The target is a DUF6877 domain-containing protein from Companilactobacillus.

Target sequence: MNLNNDPIERLLEISDRLPITVLADIKSRMGDWMLSGGKKDDSYMWQQVKFAENWLIFNGGNSNEED

Starting antibody Fv, numbered sequentially along each chain: VH: QVQLPESGPRLVKPSETLSLTCSVSGESILNTGSIWTWIRQHPGKGLEWIGNILFVDFANYSPSLKTRLTISIDTSKNQFYLRLNSATAADTAVYYCARIGFERGGDVLISLGMDVWGQGTTVTVSS VL: DIVMTQSPLSLPVTPGEPASISCRSSQSLLLGDGNNYLDWYLQKPGQSPQLLIYLASNRFSGVPDRFSGSGSGTYFTLKISRVEAEDVGVYYCMQGLFVPLTFGQGTKVEIK

Every structure and outcome here comes from computation, not measurement.

Problem: VH L54 rests against target L23 and K27, and VL L31 against target P19. Is binding predicted to improve with VH L54W and VL L31F?

Solution: No, it is predicted to worsen, so the starting design remains the baseline. Both rings keep the old contacts, with VH W54 adding target A24 and VL F31 adding target T21, V22 and W55. The extra bulk may fit poorly, though neither swap can be singled out.

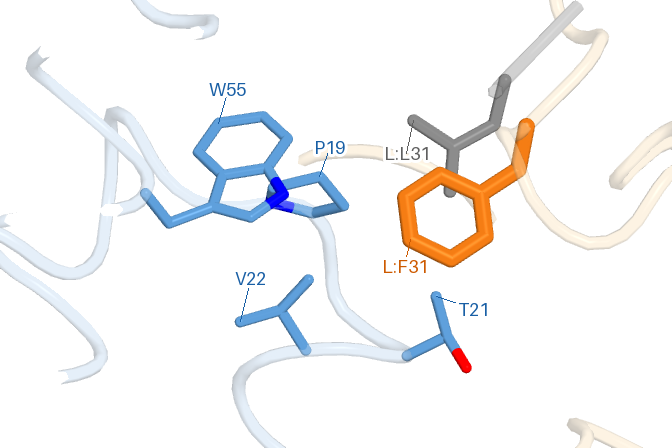
VL L31F by target P19, T21, V22 and W55, with the old side chain gray, the new one orange and target residues blue. In every panel, a dashed line is a polar contact in that particular model; only those that persist from model to model count as bonds in the text.

Problem: VH G101 has no steady target contact, while VH L109 lies against target A24 and D25. Would VH G101H and L109V change predicted binding?

Solution: Yes, it strengthens, and this variant becomes the baseline. VH V109 keeps target D25 and gains a backbone hydrogen bond to T21, while VH F102 reaches target I20. VH H101 makes no steady contact. Either swap might help by shaping CDR-H3.

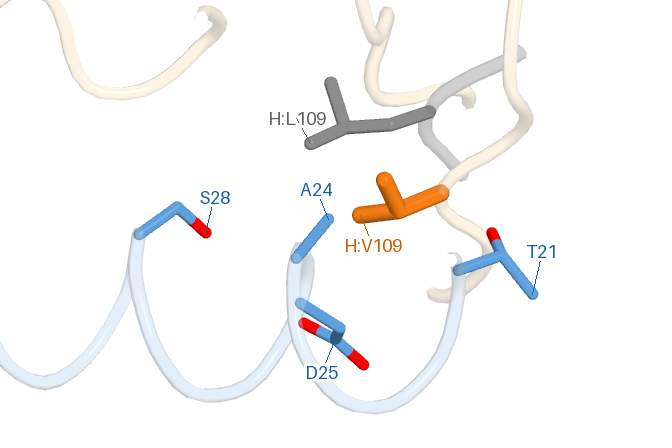
VH L109V by target T21, A24, D25 and S28.

Problem: VH I110 grazes target T21, and VL L97 shares a backbone hydrogen bond with target I20. Should I expect VH I110Q and VL L97W to leave binding intact, or change it?

Solution: Expect a large change for the worse; the baseline stays. VL W97 keeps the bond and meets target P19, but VH Q110 has no steady contact. VL L31 loses target P19, and VH V109 its bond to T21, so the tryptophan may be displacing neighbors.

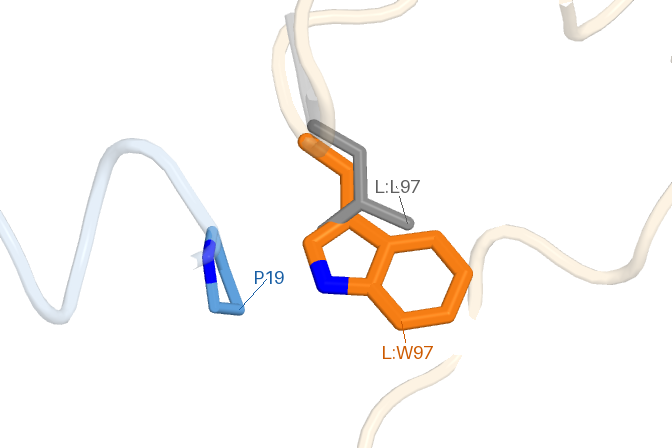
VL L97W by target P19.

Problem: VH S111 only brushes target T21, as VL G96 does target I20. Does the modelled binding improve with VH S111I and VL G96I?

Solution: Yes, and both swaps join the baseline. VH I111 settles against target T21, while VL I96 stays marginal. VH F102 shifts from target I20 to K27 and S28. Added nonpolar surface plausibly fills space here, though the credit belongs to the pair.

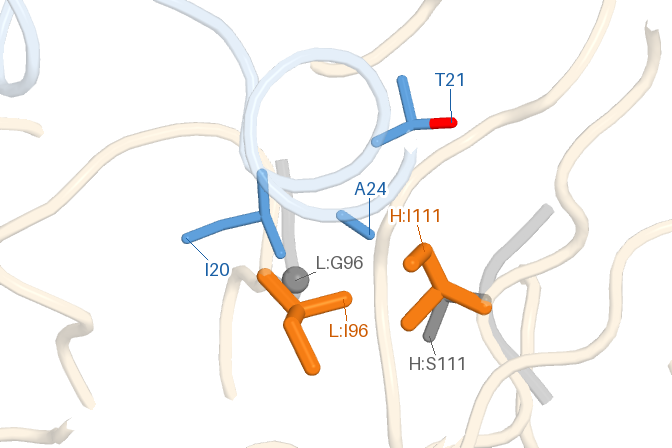
VH S111I and VL G96I by target I20, T21 and A24.

Problem: VH V109 touches target D25 and bonds through its backbone to T21; VL I96 grazes target I20. Would VH V109S and VL I96F make a predicted difference?

Solution: Yes, binding weakens, and both are discarded. VH S109 has no steady contact, and VL F96 still only grazes target I20. VH R104 trades its salt bridge with target D25 for one with D32. Losing the branched valine may loosen CDR-H3, but the phenylalanine could also contribute.

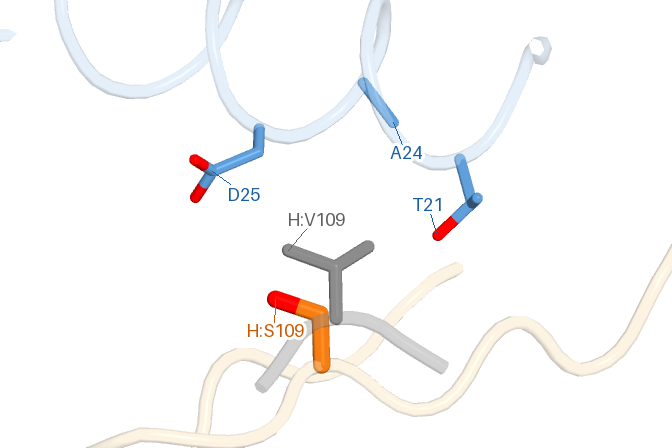
VH V109S by target T21, A24 and D25.

Problem: VL V99 sits against target D16. Should I expect VL V99T to preserve binding, or alter it?

Solution: Expect it to be preserved, with the baseline unchanged. The similarly shaped threonine only skims target S15, D16 and I20, suggesting that close contact with D16 contributes little.

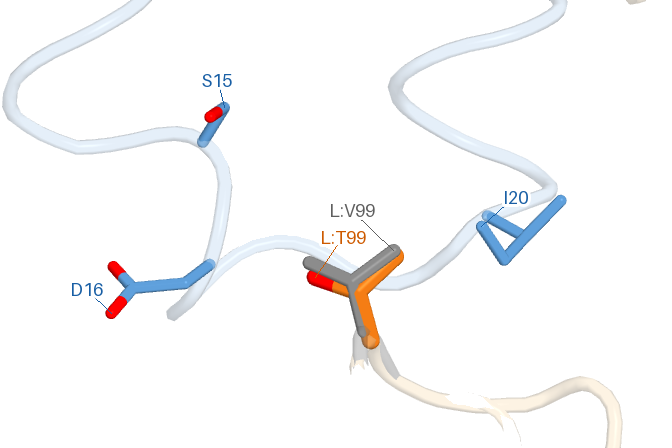
VL V99T by target S15, D16 and I20.

Problem: VH S34 makes a backbone hydrogen bond to target K27, and VH F58 covers target I8, L11 and L12. Is binding predicted to be better with VH S34Q and F58V?

Solution: No, about the same, so neither is kept. The bond survives with glutamine. VH V58 retains target I8 and L12 while VH F55 picks up L11, perhaps compensating for the lost ring on this nonpolar patch.

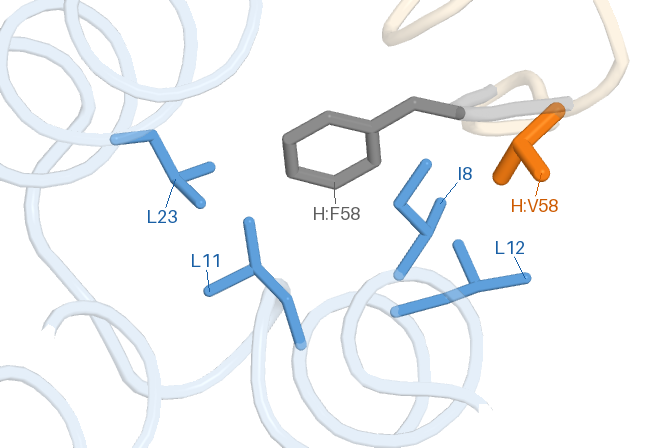
VH F58V by target I8, L11, L12 and L23.

Problem: VH H101 lacks steady target contact, and VL L31 leans on target P19. Would VH H101G and VL L31F shift computed binding from the baseline?

Solution: Yes, it becomes weaker, and the baseline holds. VL F31 adds target T21 and W55, while VH G101 remains out of steady contact. The contacts do not explain the drop; glycine may leave CDR-H3 too flexible.

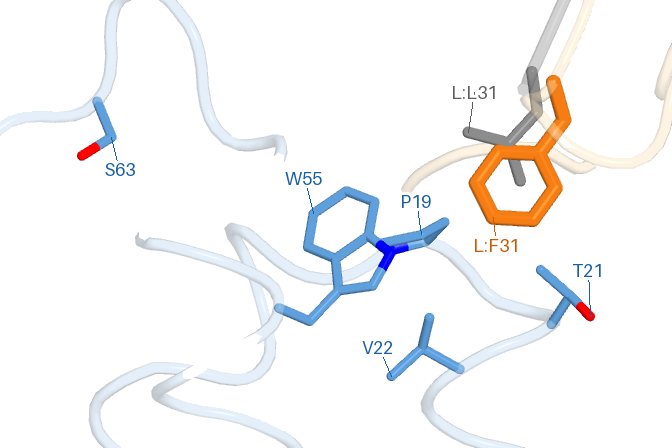
VL L31F by target P19, T21, V22, W55 and S63.

Problem: VH L30 touches target L35, and VL F98 spans target R17, L18 and P19. Should I expect VH L30Y and VL F98N to leave binding as it is, or change it?

Solution: Expect it to stay as it is; neither is adopted. VH Y30 keeps target L35, whereas VL N98 merely brushes target L18 and P19. The phenylalanine seems dispensable, unless the tyrosine offsets its loss.

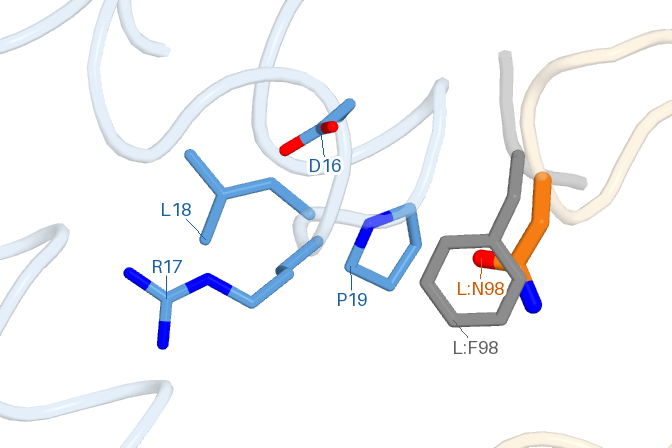
VL F98N by target D16, R17, L18 and P19.

Problem: Neither VL S28 nor VL G32 steadily touches the target. Does predicted binding improve with VL S28T and G32H?

Solution: No, it is about the same, and the baseline stands. VL T28 stays clear and VL H32 only grazes target W55 and N59, probably too lightly to matter.

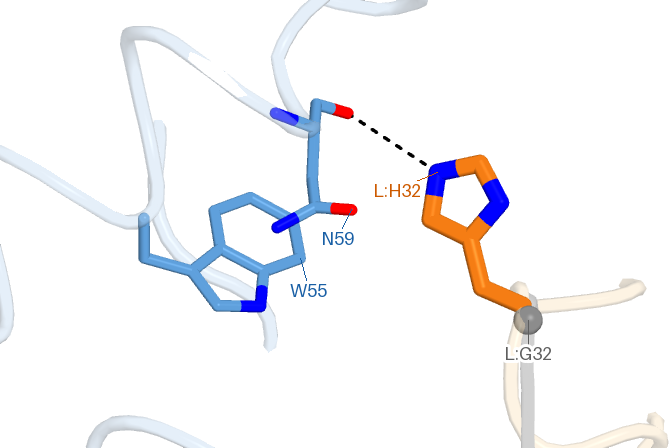
VL G32H by target W55 and N59.

Problem: VH V109 meets target D25 and bonds to T21, while VL F98 lies along target R17, L18 and P19. Would VH V109T and VL F98R alter modelled binding?

Solution: No, essentially not, so neither carries forward. VL R98 makes only glancing contacts. VH T109 loses target D25 but, unlike serine, keeps the backbone bond to T21, hinting that valine's branched shape counts for more than its oiliness.

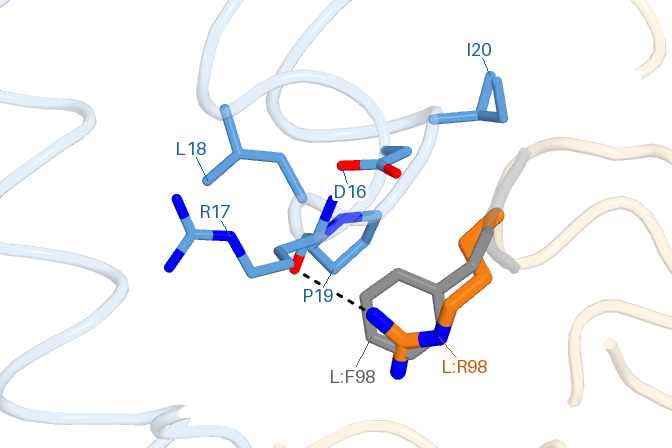
VL F98R by target D16, R17, L18, P19 and I20.

Problem: VL S28 has no steady target contact, and VL I96 skims target I20. Should I expect binding to hold with VL S28W and I96R, or change?

Solution: Expect it to become far worse; the baseline is retained. Neither new side chain gains contact, and VH F55 loses target I8, although VL Y37 gains a hydrogen bond to target T21. A charge near the nonpolar target I20 may be costly, but the tryptophan is not cleared.

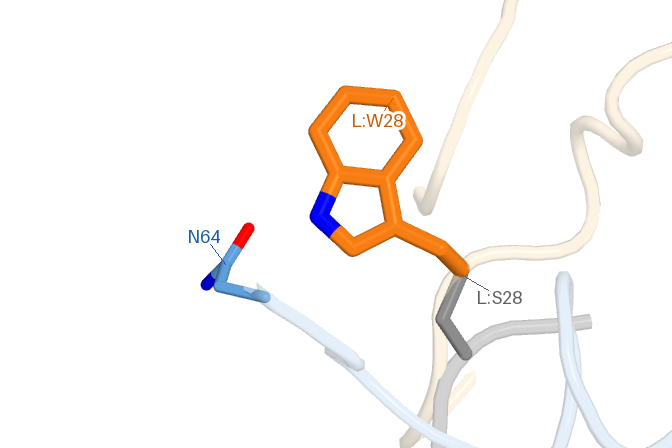
VL S28W with target N64.

Problem: VH F55 contacts target I8, K27 and M30. Is the antibody predicted to bind better with VH F55L?

Solution: Yes, better, and this is the new baseline. Leucine keeps target K27 and M30 and lets go of I8. As the only swap it earns the credit, perhaps because a smaller nonpolar side chain sits more comfortably against this helix.

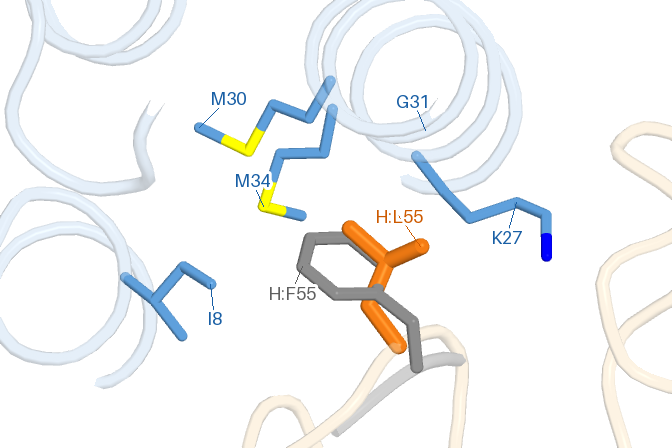
VH F55L by target I8, K27, M30, G31 and M34.

Problem: VL F98 still rests along target R17, L18 and P19. Would VL F98R alone change predicted binding?

Solution: No, essentially not, and phenylalanine stays. Arginine just brushes target D16, L18, P19 and I20, forming no salt bridge. With the swap isolated, the ring does appear dispensable.

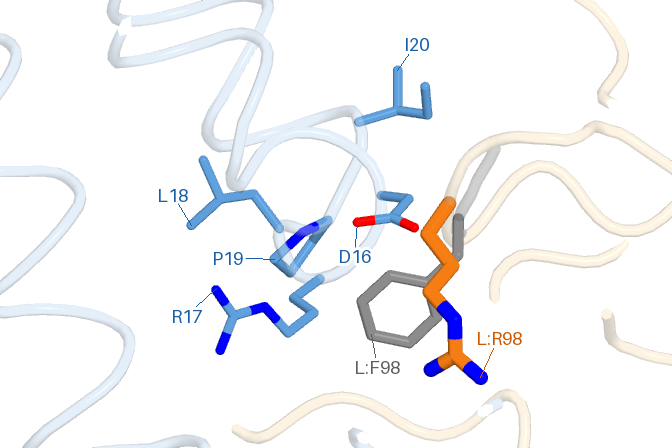
VL F98R by target D16, R17, L18, P19 and I20.

Problem: VH T32 lies against target S28. Should I expect VH T32Q to leave binding intact, or change it?

Solution: Expect it to remain intact, with no new baseline. The longer glutamine reaches target G31 and D32 instead, and VH L55 also gains G31, apparently an even exchange.

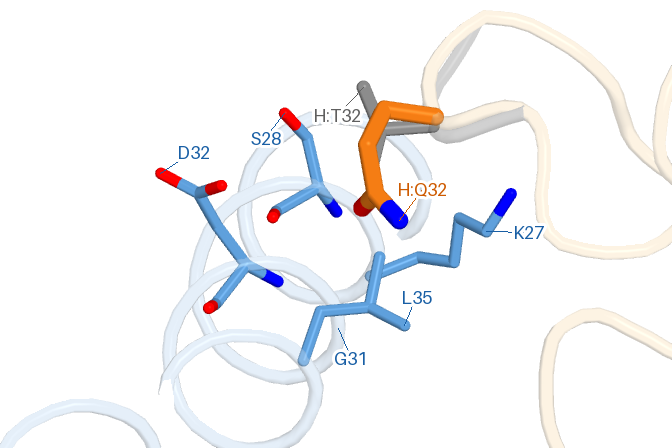
VH T32Q by target K27, S28, G31, D32 and L35.

Problem: VL L31 touches target P19 and W55, and VL G32 has no steady contact. Is computed binding better with VL L31F and G32S?

Solution: No, about the same, so both are left out. VL F31 adds target T21, VL S32 stays clear, and VH V109 loses its bond to T21. Phenylalanine seems tolerable here, which casts suspicion on its earlier partners, VH L54W and H101G.

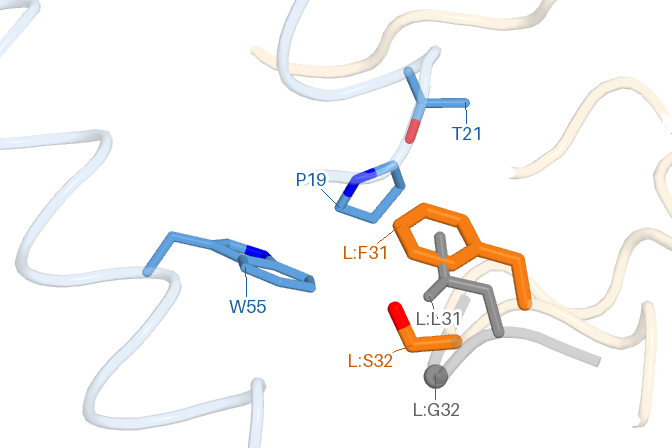
VL L31F and G32S by target P19, T21 and W55.

The best design carries VH F55L, G101H, L109V and S111I with VL G96I, and is predicted to bind far better than the start, through a confidently modelled interface.

Final sequence: VH: QVQLPESGPRLVKPSETLSLTCSVSGESILNTGSIWTWIRQHPGKGLEWIGNILLVDFANYSPSLKTRLTISIDTSKNQFYLRLNSATAADTAVYYCARIHFERGGDVVIILGMDVWGQGTTVTVSS VL: DIVMTQSPLSLPVTPGEPASISCRSSQSLLLGDGNNYLDWYLQKPGQSPQLLIYLASNRFSGVPDRFSGSGSGTYFTLKISRVEAEDVGVYYCMQILFVPLTFGQGTKVEIK

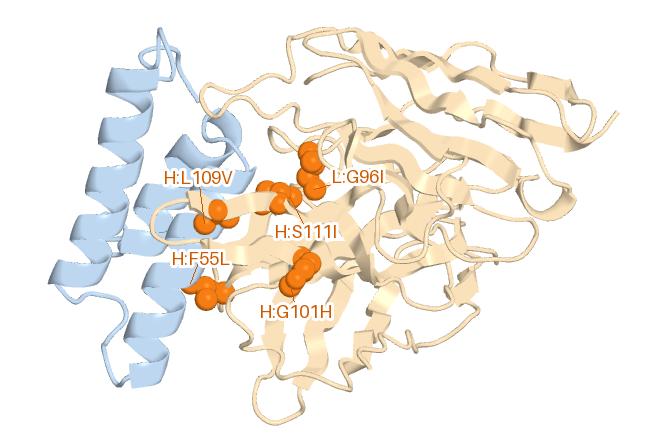
The final complex, with the target pale blue, the binder pale orange and changed side chains as orange spheres.

The predictions favor moderately sized nonpolar side chains along the target's I20 to M30 stretch: leucine at VH 54 and 55, branched valine or threonine at VH 109, and isoleucine at VH 111 and VL 96. VH H101 may help indirectly. VH F102 covers target A24, K27 and S28, and nonpolar VH 58 covers the target's I8 patch.

The modelled polar anchors are hydrogen bonds from VH N31 and S34 to target K27, VH N60 to S15 and VL L97 to I20, plus salt bridges from VH D57, R104 and D107 to target K40, D25 and R29, respectively. VH 32 and VL 98 and 99 appear tolerant.

The predictions discourage tryptophan at VH 54 or VL 28 or 97, arginine or phenylalanine at VL 96, and glycine, serine and glutamine at VH 101, 109 and 110, respectively, though each was tested only alongside another swap. Overall they favor a comfortable fit over extra contacts.